# Mutating a helical minibinder against a DUF86 protein

The target, a DUF86 domain-containing protein from a Planctomycetota bacterium: MNRALLAQKLAQIATCLEEMEPLLGTRLAEFRSTPGHFRLAERDVQLTVDSAVDVNNHLILEAGRQPPETYFDTFLALAQLGALSQALARKLARTTGLRNRIVHEYETVDLGVLHGALREFVRGYRQYIRAVRRRVGI

The starting design, a 70-residue minibinder: MKTKKEIYEELREKVDKAEDEVQDLIGAYRKIGSPEGKEEVKRLKAVYSALEDVSDELDLLVREEEEKEQ

Computed backbone of the complex, before any changes:
């Protein structure tokens, strides 16, 4: 168990969530018209999901299991290991769809969808951090 | 008929929604920036933290019910 690596990844997620927190109070019109807002949100969503998948893969390997091929399934695997409840795992697994749209839809991401998803995203990943810290003892 | 797991999940969702409302109120007071607003933010952060603790405890109850299923 590499506790220092896990703590570093969780701190990176926490920083992304803190950066997105002020965006939760913005109106959609302001969000759409402010590149600094939606570019920050796109970056931090991608970094959050990617960092969480790194943590998921580490915990899956430490449990003696083969990591799944998809980001989505790594969250479900954490529920099977008891690190996340099934409900939280499914909620977080669905955020990989948002991340995939950001990465693969280079010309346009629906900013209304992104803006509308941020609150649940931030709350869900705060819950993720707390659940993983409890599991690992950090 | 709801299982214990479903009851705990529903309670957690209600607590999560309360967290969102407290977060919005914190944001509103921060924009105002008055001395009274700063004191309200301090108090509301304590409320938010308490709600997170309740949410975590409900998550543990959900996990315990999941363990009984296997």
């Amino acid at each position: 168990m590499n506790r220092a690596l896990l703590a570093q990844k969780l701190a990176q997620i926490a920083t992304c969530l803190e950066e997105m927190e002020p965006l939760l109070g913005t109106r959609l019109a302001e969000f759409r018209s402010t590149p600094g807002h939606f570019r920050l949100a796109e970056r931090d969503v991608q970094l959050t999901v990617d960092s969480a998948v790194d943590v998921n893969n580490h915990l899956i390997l430490e449990a003696g299991r083969q990591p799944p091929e998809t980001y989505f399934d790594t969250f479900l695997a954490l529920a099977q290991l008891g690190a996340l409840s099934q409900a939280l795992a499914r909620k977080l697994a669905r955020t990989t769809g948002l991340r995939n749209r950001i990465v693969h839809e280079y010309e346009t991401v629906d900013l209304g969808v992104l803006h509308g998803a941020l609150r649940e995203f931030v709350r869900g990943y705060r819950q993720y951090i707390r659940a993983v810290r409890r599991r690992v003892g950090i | 008929m709801k299982t214990k797991k479903e009851i705990y999940e529903e309670l957690r969702e209600k607590v999560d929604k309360a967290e969102d409302e407290v977060q919005d109120l914190i944001g509103a007071y921060r924009k105002i920036g008055s001395p009274e607003g700063k004191e309200e933010v301090k108090r509301l952060k304590a409320v938010y933290s308490a709600l997170e603790d309740v949410s975590d405890e409900l998550d543990l109850l959900v996990r315990e019910e999941e363990e009984k299923e296997q």

The target site is mostly helical. It includes a positively charged row of Arg119, Arg123, Arg126, Arg130 and Arg134, a loop from Gly82 to Ser85 leading into Gln86, and a patch around Glu21. The binder faces it with two helices.

All structures and outcomes here are computed rather than measured, with each design scored at its predicted interface. Mutations are made on the incumbent, the best design so far, and carry forward only if the new design replaces it.

## 1. D16S/E66A

What does D16S/E66A do to the starting design?

Predicted affinity decreases sharply. In the incumbent, binder Asp16 forms a salt bridge with target Arg123 and a hydrogen bond with Gln127, while binder Glu66 bonds to the backbone of target Gln86. Smaller, neutral side chains probably cannot replace these links, though the mutant has no reliable pose to inspect.

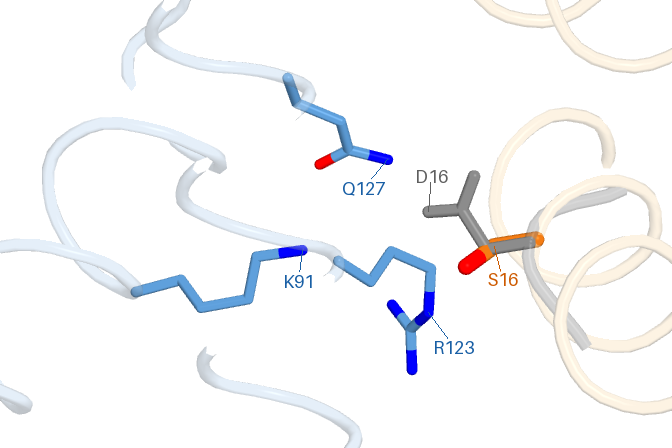
D16S overlaid on the incumbent's pose, with the old side chain gray, the new one orange, and target Lys91, Arg123 and Gln127 blue. In every panel, a dashed line is a polar contact in that particular model; a bond that most other predictions lack is treated as absent in the text.

## 2. L60M/E66L

How does L60M/E66L fare?

It is far inferior by the score. Binder Leu60 rests against target Arg134, a role methionine might preserve. Leucine at 66, however, cannot accept glutamate's hydrogen bond. That makes E66L the likelier culprit, but the docking is too uncertain to tell.

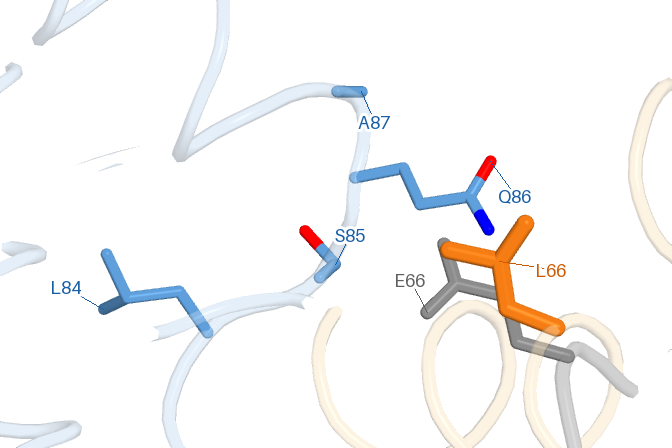
E66L overlaid on the incumbent's pose, beside target Ser85 and Gln86.

## 3. D20Y/E66H

What happens when D20Y/E66H exchanges two acids for rings?

A much weaker binder is expected. Binder Asp20, on the first helix, lies against target Arg119 and pairs with Arg123. Tyrosine adds bulk and removes that charge, while histidine may fit poorly at target Gln86. No dependable complex emerges.

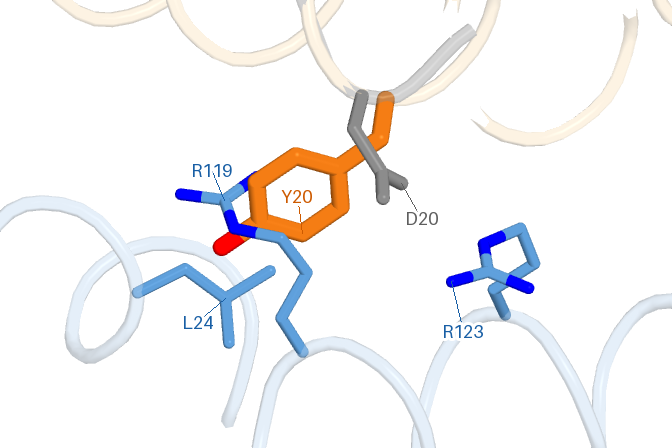
D20Y overlaid on the incumbent's pose, near target Leu24, Arg119 and Arg123.

## 4. Q23Y/D56Y

How does Q23Y/D56Y, with a new tyrosine on each helix, compare?

It is inferior by the score. Binder Gln23 hydrogen-bonds to target Glu21, and binder Asp56 forms a salt bridge with target Arg130. Tyrosine can hydrogen-bond but needs more room and cannot balance arginine's charge, which may explain the mutant's uncertain placement.

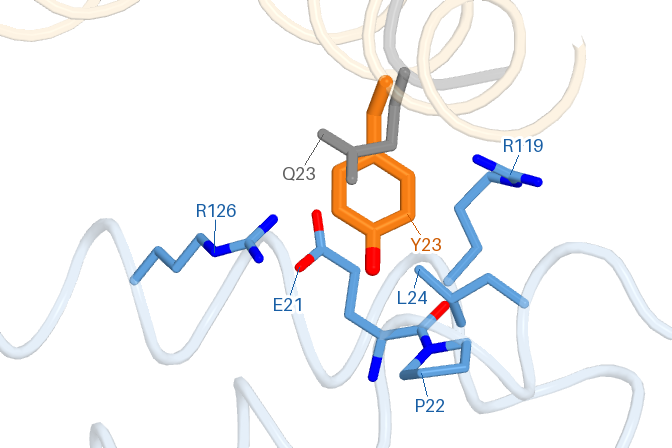
Q23Y overlaid on the incumbent's pose, near target Glu21, Leu24 and Arg126.

## 5. D16L/Y48T

Which way does D16L/Y48T move predicted affinity?

It decreases greatly. Leucine resembles binder Asp16 in shape but cannot make its polar bonds to target Arg123 and Gln127. Threonine is probably too short to inherit the hydrogen bond from binder Tyr48 to target Arg126. The new contacts remain unresolved.

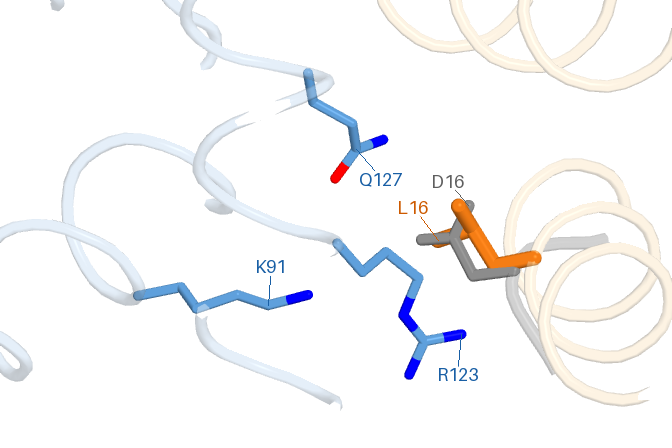
D16L with target Lys91, Arg123 and Gln127.

## 6. Y48D/E52Q

What comes of Y48D/E52Q, which shifts a negative charge along the second helix?

The pair is predicted to be harmful. Binder Glu52 forms a salt bridge with target Arg130, which neutral glutamine cannot do. An aspartate one turn away apparently fails to compensate, and no convincing pose results.

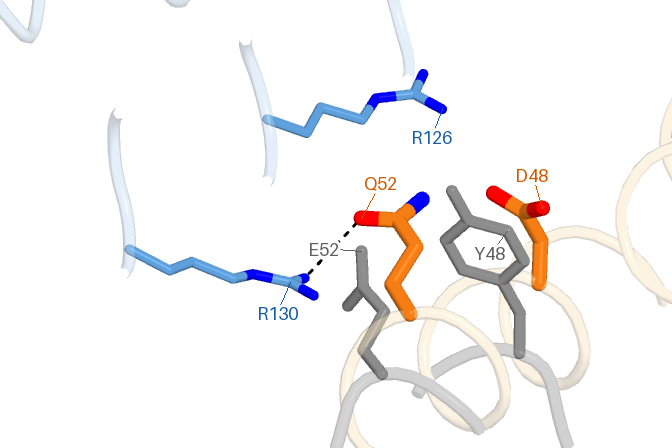
Y48D/E52Q with target Arg126 and Arg130.

## 7. D59E/R63Q

What is the effect of D59E/R63Q?

Predicted affinity increases greatly, and this design becomes the incumbent. Binder Asp59 hydrogen-bonds to target Ser85; the longer Glu59 keeps that bond, adds one to the serine's backbone, and lies against target Ser85 and Leu88.

Binder Gln63 gives up arginine's bond to target Gly82, but keeps the one to the Ala83 backbone and nestles against Leu84 and Ser85. It also removes a positive charge beside target Arg134. Elsewhere, binder Glu52 gains a salt bridge to target Arg126, and binder Val62 meets target Ser85. Better reach and less repulsion plausibly both contribute.

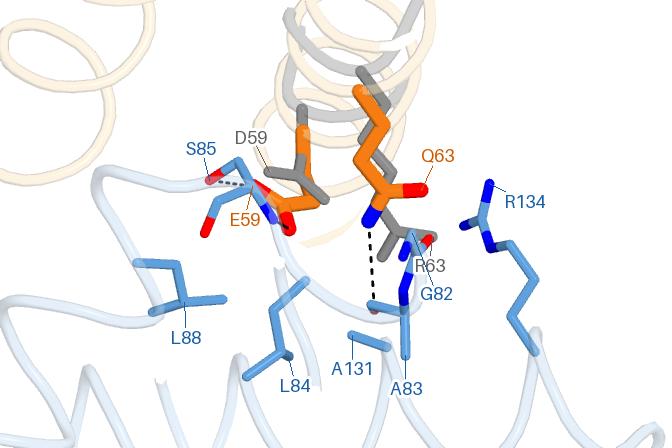
D59E/R63Q with target Ala83, Leu84, Ser85, Leu88 and Arg134.

## 8. E52Q/D56V

How does the new incumbent respond to E52Q/D56V?

These mutations are predicted to be very harmful. Binder Glu52 pairs with target Arg126 and Arg130, and binder Asp56 with target Arg130 and Arg134. Neutralizing both likely removes much of the attraction to this stretch, and the mutant cannot be placed reliably.

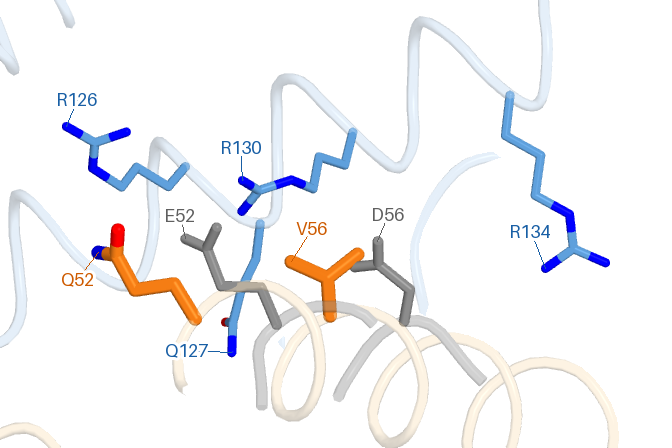
E52Q/D56V with target Arg126, Arg130 and Arg134.

## 9. S55T/E57D

Where does S55T/E57D stand?

It is far inferior by the score. Binder Ser55 hydrogen-bonds to target Gln127, whereas Thr55 only rests against it. Neither acid at 57 holds a steady target contact. Binder Lys5 loses its bond to target Gln86, but new salt bridges appear elsewhere, so contacts do not fully explain the drop. Both replacements generally favor helices less, which may matter.

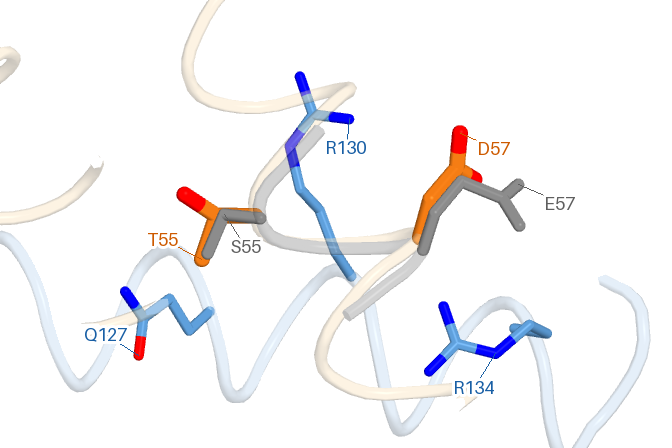
S55T/E57D with target Gln127, Arg130 and Arg134.

## 10. Q23R/E66D

Is Q23R/E66D expected to give a stronger or a weaker binder?

A far weaker one is expected. Binder Arg23 gains a salt bridge with target Glu21 but approaches the like charge of Arg126. The shorter binder Asp66 keeps the backbone bond to target Gln86 yet loses contact with Ser85. Binder Glu52 also parts from target Arg126. Together, these costs seem to outweigh the new bridge.

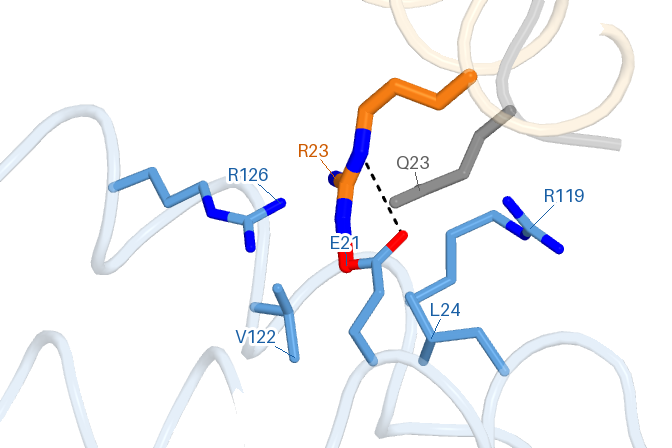
Q23R with target Glu21, Leu24 and Arg126.

## 11. E13S/D56N

What follows from E13S/D56N?

Predicted affinity decreases steeply. Binder Glu13 pairs with target Lys91, and binder Asp56 with target Arg130 and Arg134. Both replacements are polar, yet no trustworthy pose remains, suggesting that charge itself matters at one or both positions.

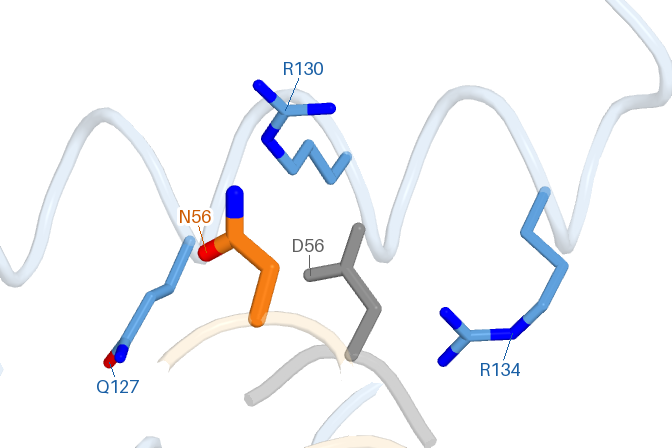
D56N with target Gln127, Arg130 and Arg134.

## 12. D16Y/D24W

How do the aromatic side chains of D16Y/D24W perform?

They are predicted to be strongly harmful. Binder Asp16 and Asp24 form salt bridges with target Arg123 and Arg119, respectively. Rings can stack on arginine, but the uncertain docking offers no sign of that. Serine, leucine and tyrosine at 16 have now all appeared in much poorer designs.

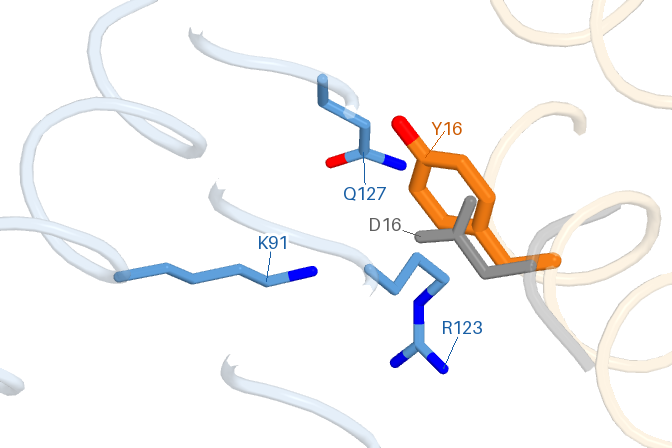
D16Y overlaid on the incumbent's pose, near target Lys91, Arg123 and Gln127.

## 13. A28E/E59D

What does A28E/E59D do?

By the score, it makes a far inferior design. Binder position 28 has no steady target contact before or after. Back at aspartate, position 59 gains a salt bridge to target Arg134 but loses the Ser85 backbone bond and the packing against Ser85 and Leu88. Binder Lys5, Glu52 and Val62 also lose contacts. This supports the value of glutamate's reach, although A28E may share the blame.

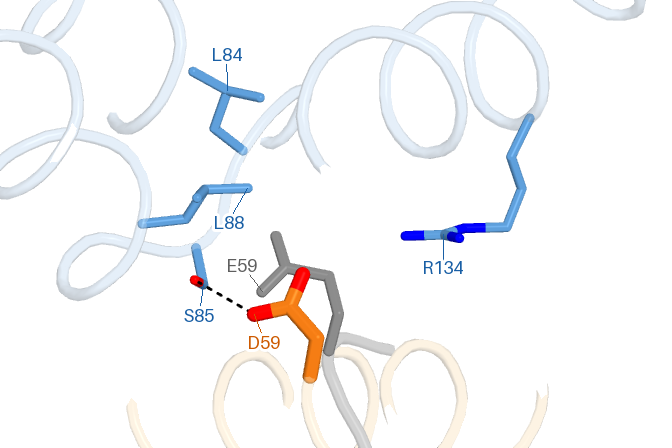
E59D with target Ser85, Leu88 and Arg134.

## 14. D20E/E66L

How does D20E/E66L measure up?

It is expected to be a much weaker binder. Binder position 20 keeps the charge that pairs with target Arg123, on a longer arm, while position 66 loses the group that bonds to target Gln86. With no reliable pose, suspicion falls on E66L, shared with design 2.

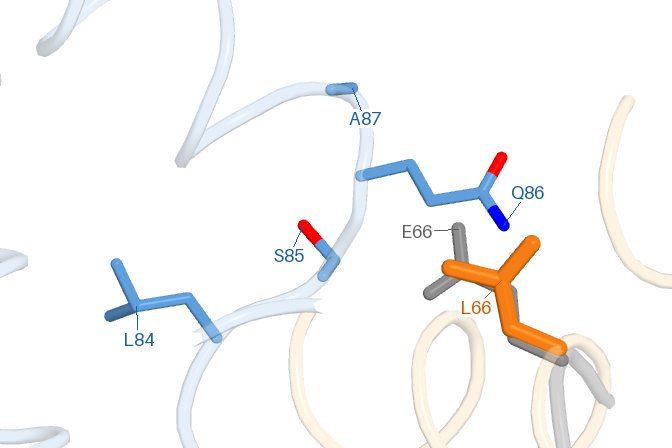
E66L superimposed on the incumbent's pose, with target Leu84 through Ala87.

## 15. K5R/E66L

What about K5R/E66L?

The decrease in predicted affinity is large. Binder Lys5 and Glu66 both hydrogen-bond to target Gln86, from different helices. Arginine could still donate such a bond, so leucine is again the likelier cause, though the binding mode is unresolved.

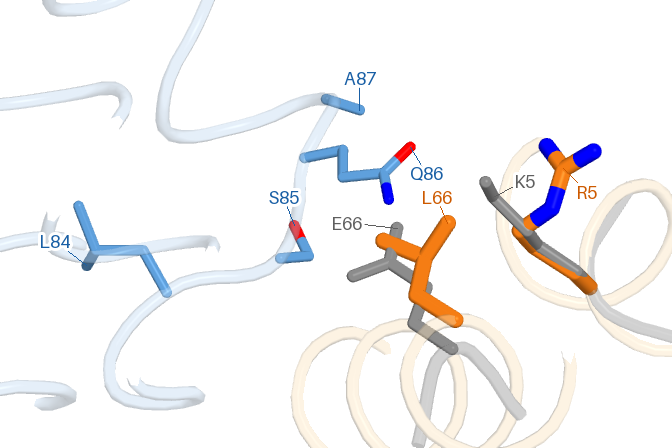
K5R/E66L overlaid on the incumbent's pose, beside target Ser85 and Gln86.

## 16. K5D/E66I

How does K5D/E66I fare at the same positions?

It is predicted to be highly harmful. Aspartate shortens binder residue 5 and reverses its charge, and isoleucine's side chain cannot hydrogen-bond. Both links to target Gln86 are probably lost, but no clear pose confirms this.

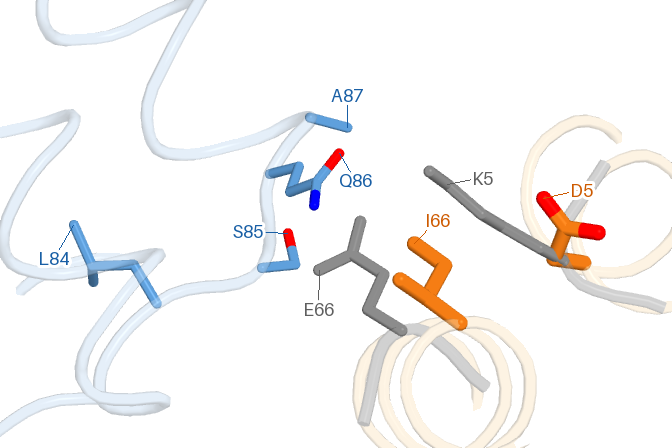
K5D/E66I with target Ser85, Gln86 and Ala87.

## 17. L60V/V62I

What results from the hydrophobic exchanges L60V/V62I?

They are predicted to be helpful, and the design becomes the incumbent. Binder Val60 still rests on target Arg134, and binder Ile62 on target Ser85. Target Arg130 trades its salt bridge with binder Asp56 for one with binder Asp53 and loses its packing with binder Glu52, while binder Arg30 pairs with target Glu21. A subtly better fit is plausible, but neither mutation can be credited alone.

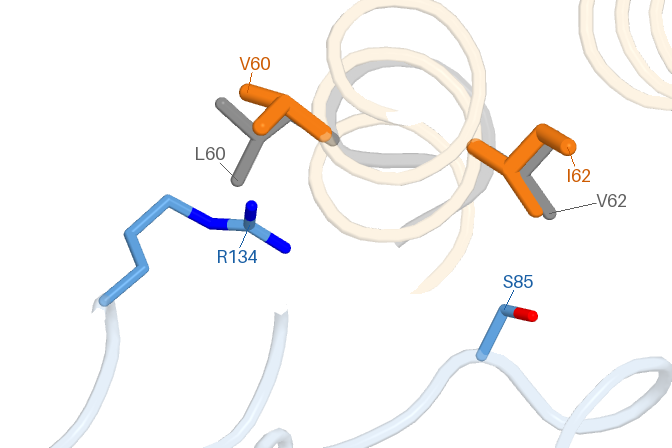
L60V/V62I with target Ser85 and Arg134.

## 18. E9P/E66V

How does E9P/E66V compare with this incumbent?

It is markedly inferior by the score. Binder Glu9 only grazes target Ala87, but proline may disrupt the first helix. Valine at 66 cannot keep the bond to the target's Gln86 backbone. Either could explain why no dependable complex is found.

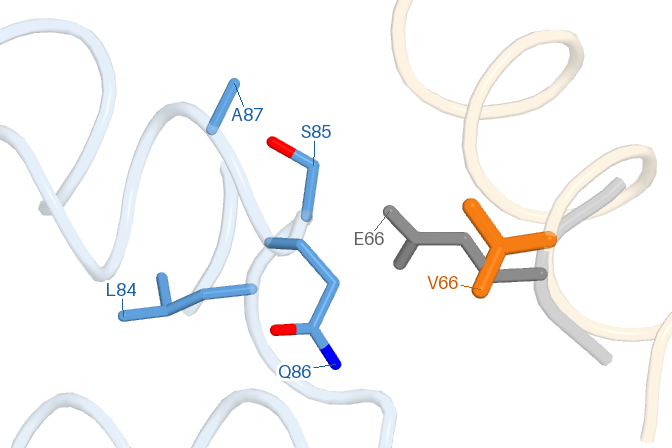
E66V with target Ser85, Gln86 and Ala87.

## What this target wants

The best design carries D59E/L60V/V62I/R63Q, has a confidently predicted interface, and is expected to be a far stronger binder than the start.

Its sequence: MKTKKEIYEELREKVDKAEDEVQDLIGAYRKIGSPEGKEEVKRLKAVYSALEDVSDELEVLIQEEEEKEQ

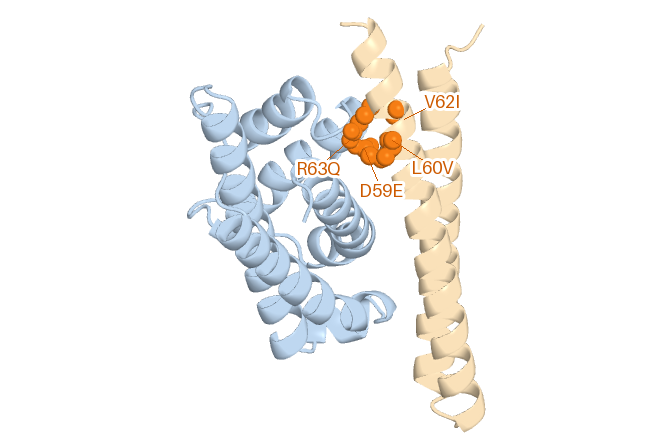
The final complex, with the target pale blue, the binder pale orange and the mutated side chains as orange spheres.

The predictions favor acids facing the target's arginines: binder Asp16, Asp20 and Asp24 toward target Arg119 and Arg123, and binder Glu52, Asp53 and Asp56 toward target Arg126, Arg130 and Arg134. Binder Ser55 adds a hydrogen bond to target Gln127.

Along the target's Ala83 to Gln86 stretch, they favor polar side chains long enough to bond to the backbone while packing alongside it: binder Glu59, Gln63 and Glu66. Binder Lys5 supplies another hydrogen bond, and Val60 and Ile62 provide compact hydrophobic contacts nearby.

They disfavor neutralizing the interface acids, shortening binder residues 59 or 66, and placing positive charge beside the target's arginines. Every design that replaces Glu66 scores far worse. Because all mutations come in pairs, each single-position preference remains an inference.